The target is a response regulatory domain-containing protein from Burkholderiales.

Target sequence: MSNDSTPVTPAPLKVYLVEDSTVIRDNLIEALHETLPLELVGVASNEDALRAWLRAGNTACDLVIVDIFLDGGSGLGVLAARSEFNAPGRWVVLSNHATPEMRRKCAELGADAVFDKSNEIEALMLYCKRLAGIDAIGDARNSLEAAL

Starting binder, a 76-residue minibinder: MHRKPRLSKKTRRRFERILNKFFEARRRFRYARARSDSLSPEERFRRRRRLYQYREAFRFAFQIFLFIRRRLARRR

Co-folded model of the target and the binder:
């Protein structure tokens, strides 16, 4: 009877954000909310807070967004926590200067992607939409509507 | 037919919030800059780092503002 023929509504993307600037944090969250269904499962302003969250056994997370430039520490140390805790989900880096060398170093530390804060906001949002399944669903519906 | 997209009340509030945060970040930047003259070398280094952080936050907020404007134009 209930064959779930209702329109597919993507489950909210569960995001953990590591960012110490309230301005950057709030603006990123607002952009994500405008772009896709979002569930913010946690926020850390430093490496210690993230590690505490992981140590508490939290596993319900699809995406961790790490700002490399953190007051009181390097975001690169945050990336090491992924393998140390065998943390699930995708881990992506935001960087002020995403040079080829920075991207390579982040990849060596286990980052799934790196985005430059000044010119790759669109790419970040598309990445998040793909993780949430939004683009695939939207594209199919748009193609059908165009055919009519 | 050139119709501007209708901005929902929710969308306009989001723009206003981003704009307000933009002005707040800029105000903090200007305030921090105005106070730099009497600081010790260690305090001056810390203040300069904080000015950089404010500047980057300002740039990011502006990029988000542009992103949302472009997205709303495309939704129409």
């Amino acid at each position: 009877m209930s064959n779930d023929s209702t329109p597919v509504t993507p489950a909210p993307l569960k995001v953990y954000l590591v960012e110490d600037s309230t301005v950057i944090r709030d603006n990123l969250i607002e952009a994500l909310h405008e772009t896709l269904p979002l569930e913010l499962v946690g926020v850390a302003s430093n490496e210690d807070a993230l590690r505490a969250w992981l140590r508490a056994g939290n596993t319900a997370c699809d995406l961790v967004i790490v700002d490399i430039f953190l007051d009181g520490g390097s975001g690169l140390g945050v990336l090491a926590a992924r393998s140390e805790f065998n943390a699930p989900g995708r881990w992506v880096v935001l960087s002020n200067h995403a040079t080829p060398e920075m991207r390579r170093k982040c990849a060596e530390l286990g980052a799934d992607a790196v985005f430059d804060k000044s010119n790759e906001i669109e790419a970040l949002m598309l990445y998040c939409k793909r993780l949430a399944g939004i683009d695939a669903i939207g594209d199919a519906r748009n193609s059908l509507e165009a055919a009519l | 037919m050139h119709r501007k997209p209708r901005l929902s009340k929710k969308t306009r509030r989001r723009f206003e919030r981003i704009l307000n945060k933009f002005f707040e970040a800029r105000r903090r930047f200007r305030y921090a800059r105005a106070r730099s003259d009497s600081l010790s070398p260690e305090e001056r280094f810390r203040r300069r780092r904080r000015l950089y952080q404010y500047r980057e936050a300002f740039r990011f907020a502006f990029q988000i503002f542009l992103f949302i404007r472009r997205r709303l134009a495309r939704r129409r």

Every verdict on binding here comes from a computed score for a predicted interface, and the structures are models too, so nothing has been measured.

Trial 1 is R49H/F60Y, a double substitution in the binder's second helix. The pair is predicted to weaken binding by a large margin, so the starting design remains the best design so far. In that design, the binder's Arg49 forms a salt bridge with the target's Asp71, in a loop. The binder's Phe60 sits against Ile24, Asn27, Leu28, Lys117 and Ile121 of the target. With both substitutions, the model no longer places the binder with confidence, so there are no new contacts to read. Histidine carries a weaker positive charge than arginine, and tyrosine brings a polar hydroxyl into a largely greasy site. Either change could plausibly hurt, and this trial can't separate them.

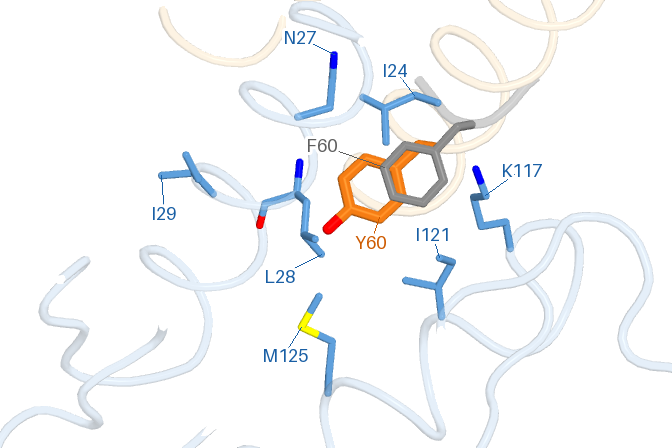
Close-up of F60Y laid onto the earlier design's pose, with the old side chain in gray, the new one in orange and target residues including Ile24, Leu28, Lys117 and Ile121 in blue. Throughout, dashed lines are the polar contacts of just the one model drawn; only those that persist from model to model count as bonds in the text.

Trial 2 is E56D, also in the second helix. By the model, this variant is more likely to bind, and it becomes the best design so far. Glu56 of the binder lies against the target's Asn96, a loop residue; Asp56 makes a hydrogen bond to it instead. The charge is the same and the side chain is shorter, which may suit the spacing here better. The binder's Arg14, away in the first helix, also gains a salt bridge with the target's Glu30 and contacts with His33 and Glu34, so the benefit may not all arise at position 56.

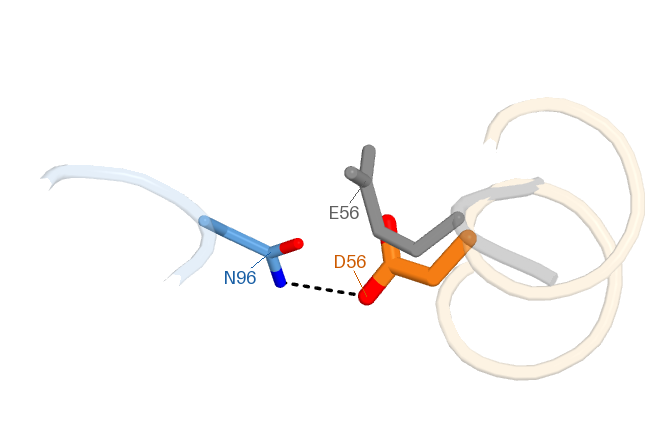
Close-up of E56D, with the target's Asn96.

Trial 3 is T11S, near the start of the binder's first helix. The substitution is predicted to strengthen binding, and it is kept. Thr11 hydrogen-bonds to the target's Glu34 and also rests against it. Ser11 keeps the hydrogen bond but loses the packing, as expected from a side chain without threonine's methyl group. Elsewhere, the binder's Asp56 now also lies against Asn96. These contacts don't really explain the gain: the essential hydroxyl was there before and is there after.

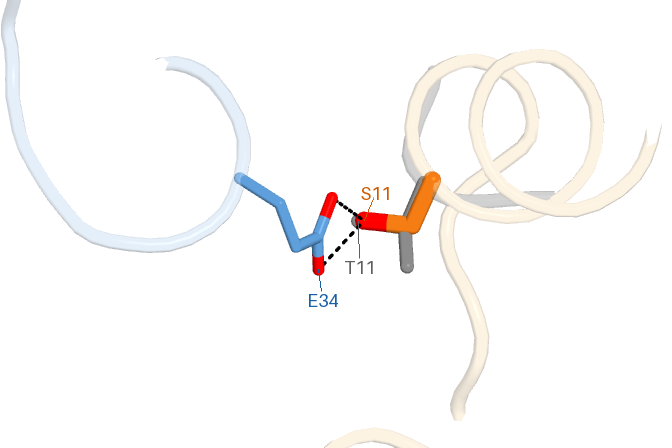
Close-up of T11S, with the target's Glu34.

Trial 4 is K21R, in the middle of the first helix. It too is more likely to bind, by the model, and becomes the best design so far. Lys21 pairs with the target's Asp26. Arg21 still lies against Asp26, but it also touches Asn27 and forms its salt bridge with Glu30 instead. Both side chains are positively charged, so the likely advantage is arginine's larger, flatter end group, which can engage more of this acidic and polar surface. Not every shift is a gain, since the binder's Ala25 loses its contact with the target's Val23.

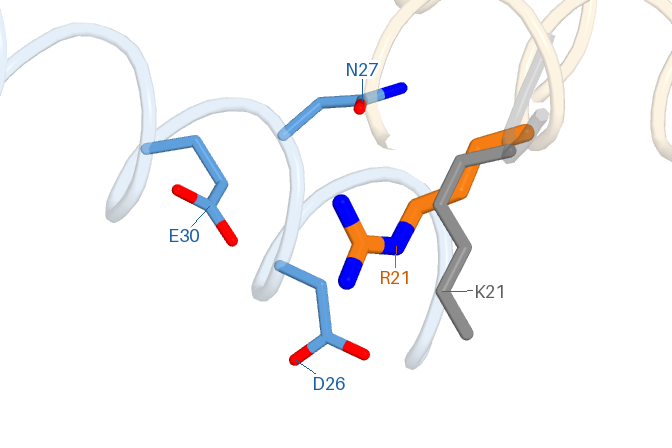
Close-up of K21R, with the target's Asp26, Asn27 and Glu30.

Trial 5 is I18N/R74Y, one substitution in each helix. Together they are predicted to weaken binding, and the best design so far stands. Ile18 of the binder sits against the target's Glu30; Asn18 makes only slight contact with Asn27 and Glu30. Arg74 holds a salt bridge with the target's Glu122, and Tyr74, which has no positive charge to offer, finds no lasting partner. Nearby, Ser11 loses its hydrogen bond to Glu34, and Arg14 loses its hydrogen bond to the backbone of Glu30. The two substitutions arrive together, so the blame can't be divided.

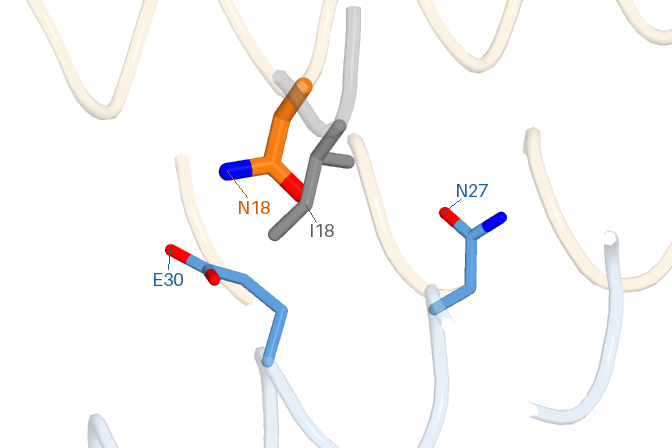
Close-up of I18N, with the target's Asn27 and Glu30.

Trial 6 is A61K, in the second helix. The variant is much less likely to bind, by the model, and is set aside. Ala61 only grazes the target's Val23 and Asn27, which might make it look like a free position. With Lys61, however, the model loses its confident placement of the binder altogether. The probable reason is size: a long, charged side chain has to go somewhere, and alanine's place so close to the target leaves it little room.

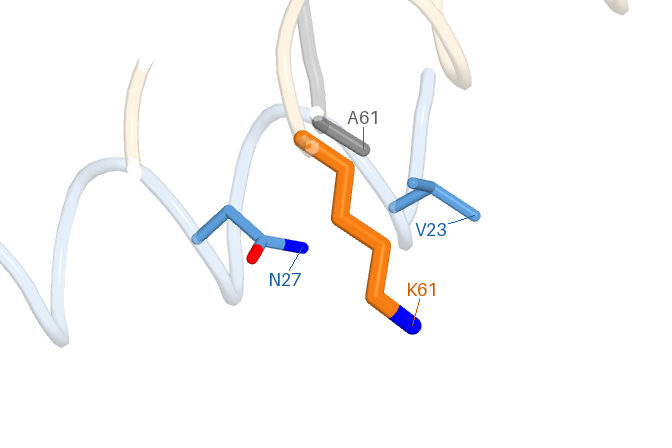
Close-up of A61K, with the target's Val23 and Asn27.

Trial 7 is I18K, a return to position 18 with a single substitution. Binding is predicted to weaken greatly, and the best design so far is unchanged. On charge alone, a lysine near the target's Asp26 and Glu30 sounds attractive. Yet Lys18 makes only light contact with Asp26, Asn27 and Glu30, and no salt bridge appears. The binder's Ser11 and Arg14 again lose their hydrogen bonds to Glu34 and to the backbone of Glu30. It seems that a nonpolar side chain is worth more here than another positive charge.

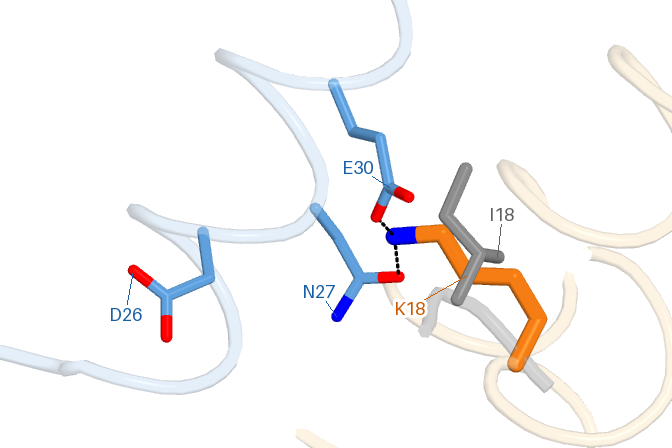
Close-up of I18K, with the target's Asp26, Asn27 and Glu30.

Trial 8 is Y52W/D56F, both in the second helix. The model predicts much weaker binding, and the pair is not kept. Tyr52 lies against the target's Phe69, whereas Trp52 has no stable contact with the target. Asp56 touches Phe69 and hydrogen-bonds to Asn96; Phe56 still rests on Asn96, but its side chain can't form that hydrogen bond. Both positions lose something, and the trial doesn't say which loss matters more.

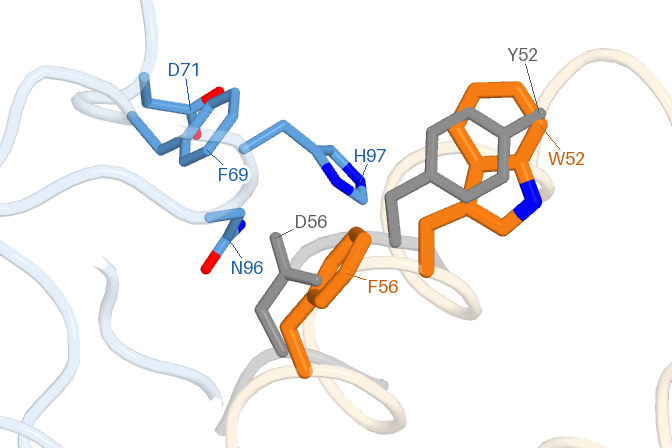
Close-up of Y52W and D56F, with the target's Phe69, Asp71, Asn96 and His97.

Trial 9 is F60Y, now without R49H. Alone, it is still predicted to weaken binding by a large margin, and the best design so far holds its place. Tyr60 keeps much of the old packing, against the target's Ile24, Lys117 and Ile121, but swaps Leu28 for Leu94. The contacts look similar, so the likeliest cost is the added hydroxyl, which is polar in a mostly nonpolar setting. This also sheds light on the first trial: F60Y is enough for a large predicted loss, while the effect of R49H remains unknown.

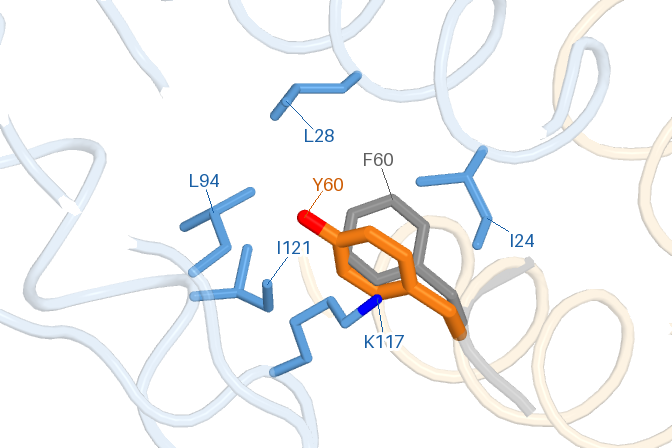
Close-up of F60Y, with the target's Ile24, Leu28, Leu94, Lys117 and Ile121.

Trial 10 is R14H, in the first helix. This variant is far less likely to bind, by the model, and is dropped. Arg14 forms salt bridges with both Glu30 and Glu34 of the target, hydrogen-bonds to the backbone of Glu30, and rests against His33. His14 keeps a hydrogen bond to Glu30 and some packing there, but loses the salt bridges and its hold on His33 and Glu34. Histidine is shorter and often uncharged, which fits poorly with a site built around two glutamates.

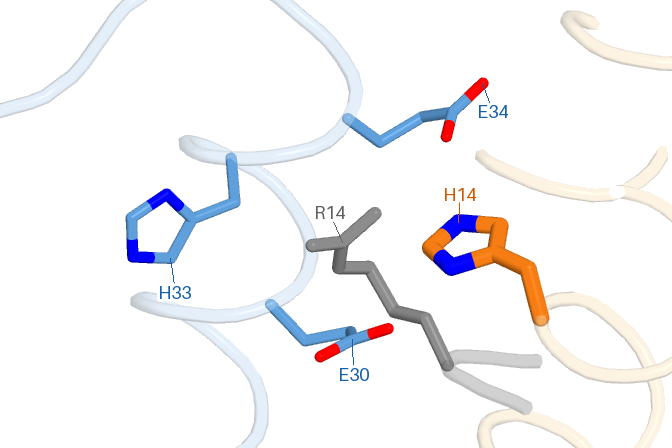
Close-up of R14H, with the target's Glu30, His33 and Glu34.

Trial 11 is S11N/F60T, with one substitution in each helix. Predicted binding falls sharply, and the best design so far stays. Asn11 loses the hydrogen bond to the target's Glu34 and just brushes it. Thr60 still reaches Ile24 and Lys117 but gives up Leu28 and Ile121, as a much smaller side chain would. The result agrees with the earlier loss at position 60, though the share due to Asn11 can't be told.

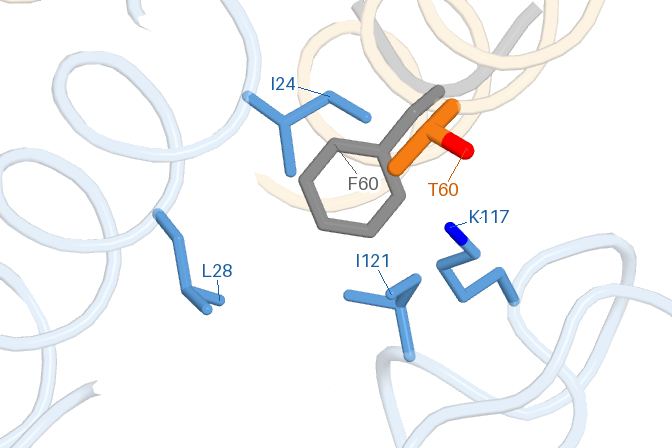
Close-up of F60T, with the target's Ile24, Leu28, Lys117 and Ile121.

Trial 12 is D56N, which removes a negative charge from the second helix. The model sees essentially no change, and the substitution is not adopted. Asn56 loses the hydrogen bond to the target's Asn96 and the contact with Phe69, leaving slight touches on Ile24 and Asn96. The binder's Arg70 also loses its salt bridge with Glu122. The contacts would suggest a penalty, and they don't explain why none is predicted.

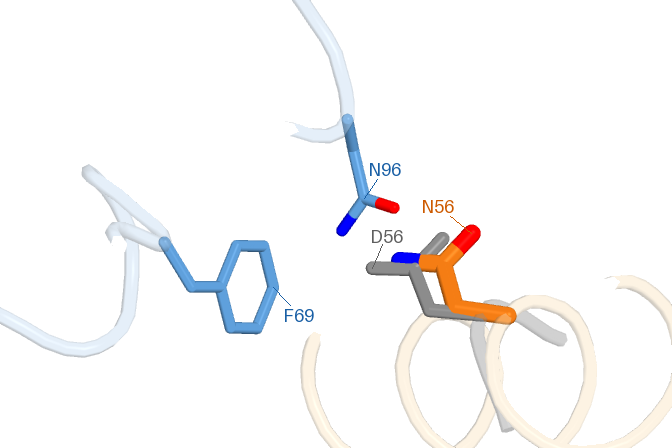
Close-up of D56N, with the target's Phe69 and Asn96.

Trial 13 is R70Q, toward the end of the second helix. Predicted binding stays level, and the best design so far is retained. Arg70 pairs with the target's Glu122; Gln70, being uncharged, only skims it. The binder's Arg75 loses its salt bridge with Glu34 as well. Again the contacts look poorer while the prediction holds steady, so the Arg70 salt bridge may contribute little.

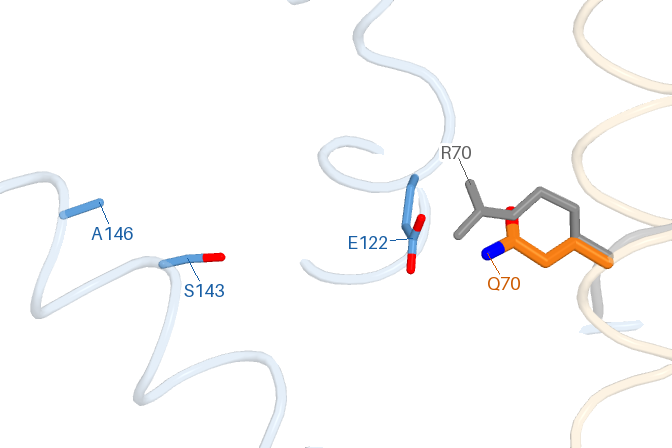
Close-up of R70Q, with the target's Glu122, Ser143 and Ala146.

Trial 14 is A57D/I64T, two substitutions to polar residues in the second helix. Together they are predicted to strengthen binding, and they become part of the best design so far. Ala57 lies against the target's Val23; Asp57 keeps that contact and adds a hydrogen bond to Ser21, in a loop. Ile64 packs against Asn27, Ala31 and Ile121. Thr64 gives up the last two but hydrogen-bonds to Asn27. The binder's Phe60 also gains contacts with Asn27 and Leu94. New hydrogen bonds to polar target residues may outweigh the lost greasy contact, but the pair can't be split.

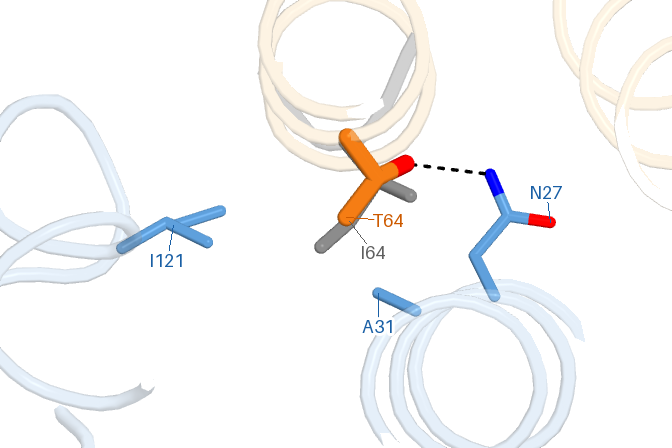
Close-up of I64T, with the target's Asn27, Ala31 and Ile121.

Trial 15 is Q63T, in the same helix. The model rates it on a par with its parent, and it isn't carried forward. Gln63 rests against the target's Ser118; the smaller Thr63 does too, and also meets Ile121. One modest contact surface replaces another, which is consistent with an unchanged prediction.

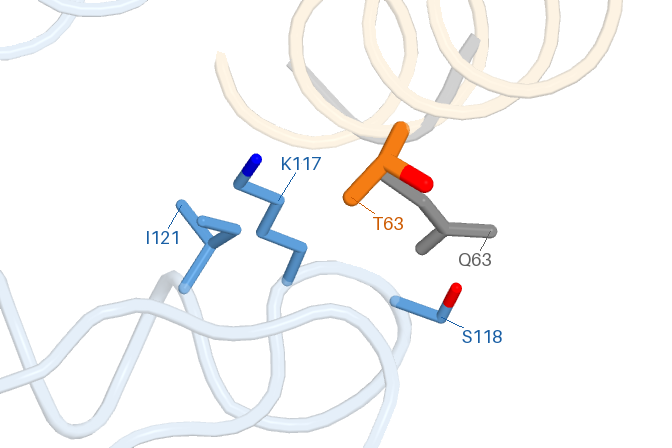
Close-up of Q63T, with the target's Lys117, Ser118 and Ile121.

Trial 16 is I18V, back in the first helix. Predicted binding is about the same, and the best design so far keeps Ile18. Val18 still lies against the target's Glu30 and adds Asn27. Valine is slightly smaller but just as nonpolar, which probably explains why it is tolerated where lysine was not.

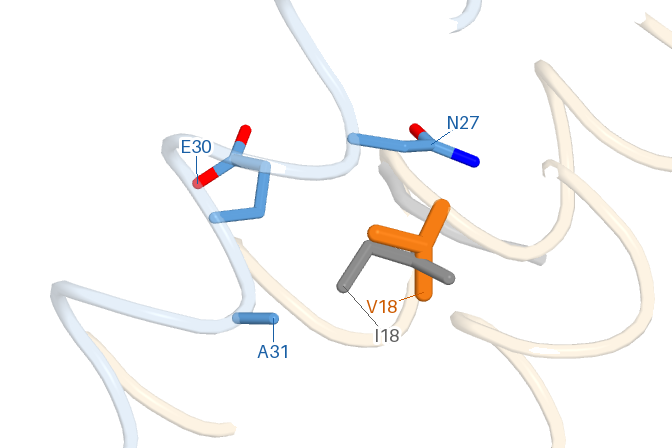
Close-up of I18V, with the target's Asn27, Glu30 and Ala31.

The overall best is therefore the design from trial 14, which carries T11S, K21R, E56D, A57D and I64T. It is predicted to bind far more strongly than the starting design.

Final binder: MHRKPRLSKKSRRRFERILNRFFEARRRFRYARARSDSLSPEERFRRRRRLYQYRDDFRFAFQTFLFIRRRLARRR

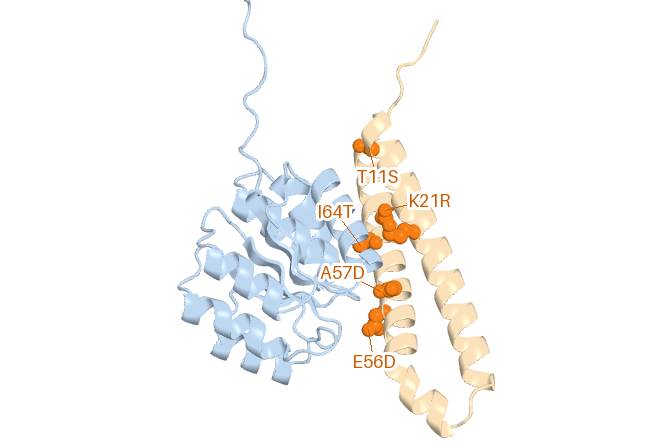
The whole final complex, with the target in pale blue, the binder in pale orange and the side chains that differ from the start as orange spheres.

So what does this target want from a binder? The predictions favor a first helix that brings positive charge to Glu30 and Glu34. Arg14 looks central and shouldn't become histidine, and at position 21 arginine is preferred to lysine. Charge isn't welcome everywhere, though: position 18 favors a nonpolar side chain, isoleucine or valine, over lysine. At position 11, serine is favored over threonine.

In the second helix, Phe60 is the greasy anchor, set against Ile24, Leu28 and Ile121. Even tyrosine is predicted to cost a great deal there. Position 61 should stay small, and lysine is best avoided. Asp57 and Thr64 are favored as a pair, reaching Ser21 and Asn27. Position 56 prefers aspartate to glutamate but accepts asparagine, so its hydrogen bond to Asn96 may not be essential. Positions 63 and 70 tolerate the changes tried. Arg49, Tyr52 and Arg74 were altered only alongside other residues, so keeping them is the cautious choice rather than a proven need.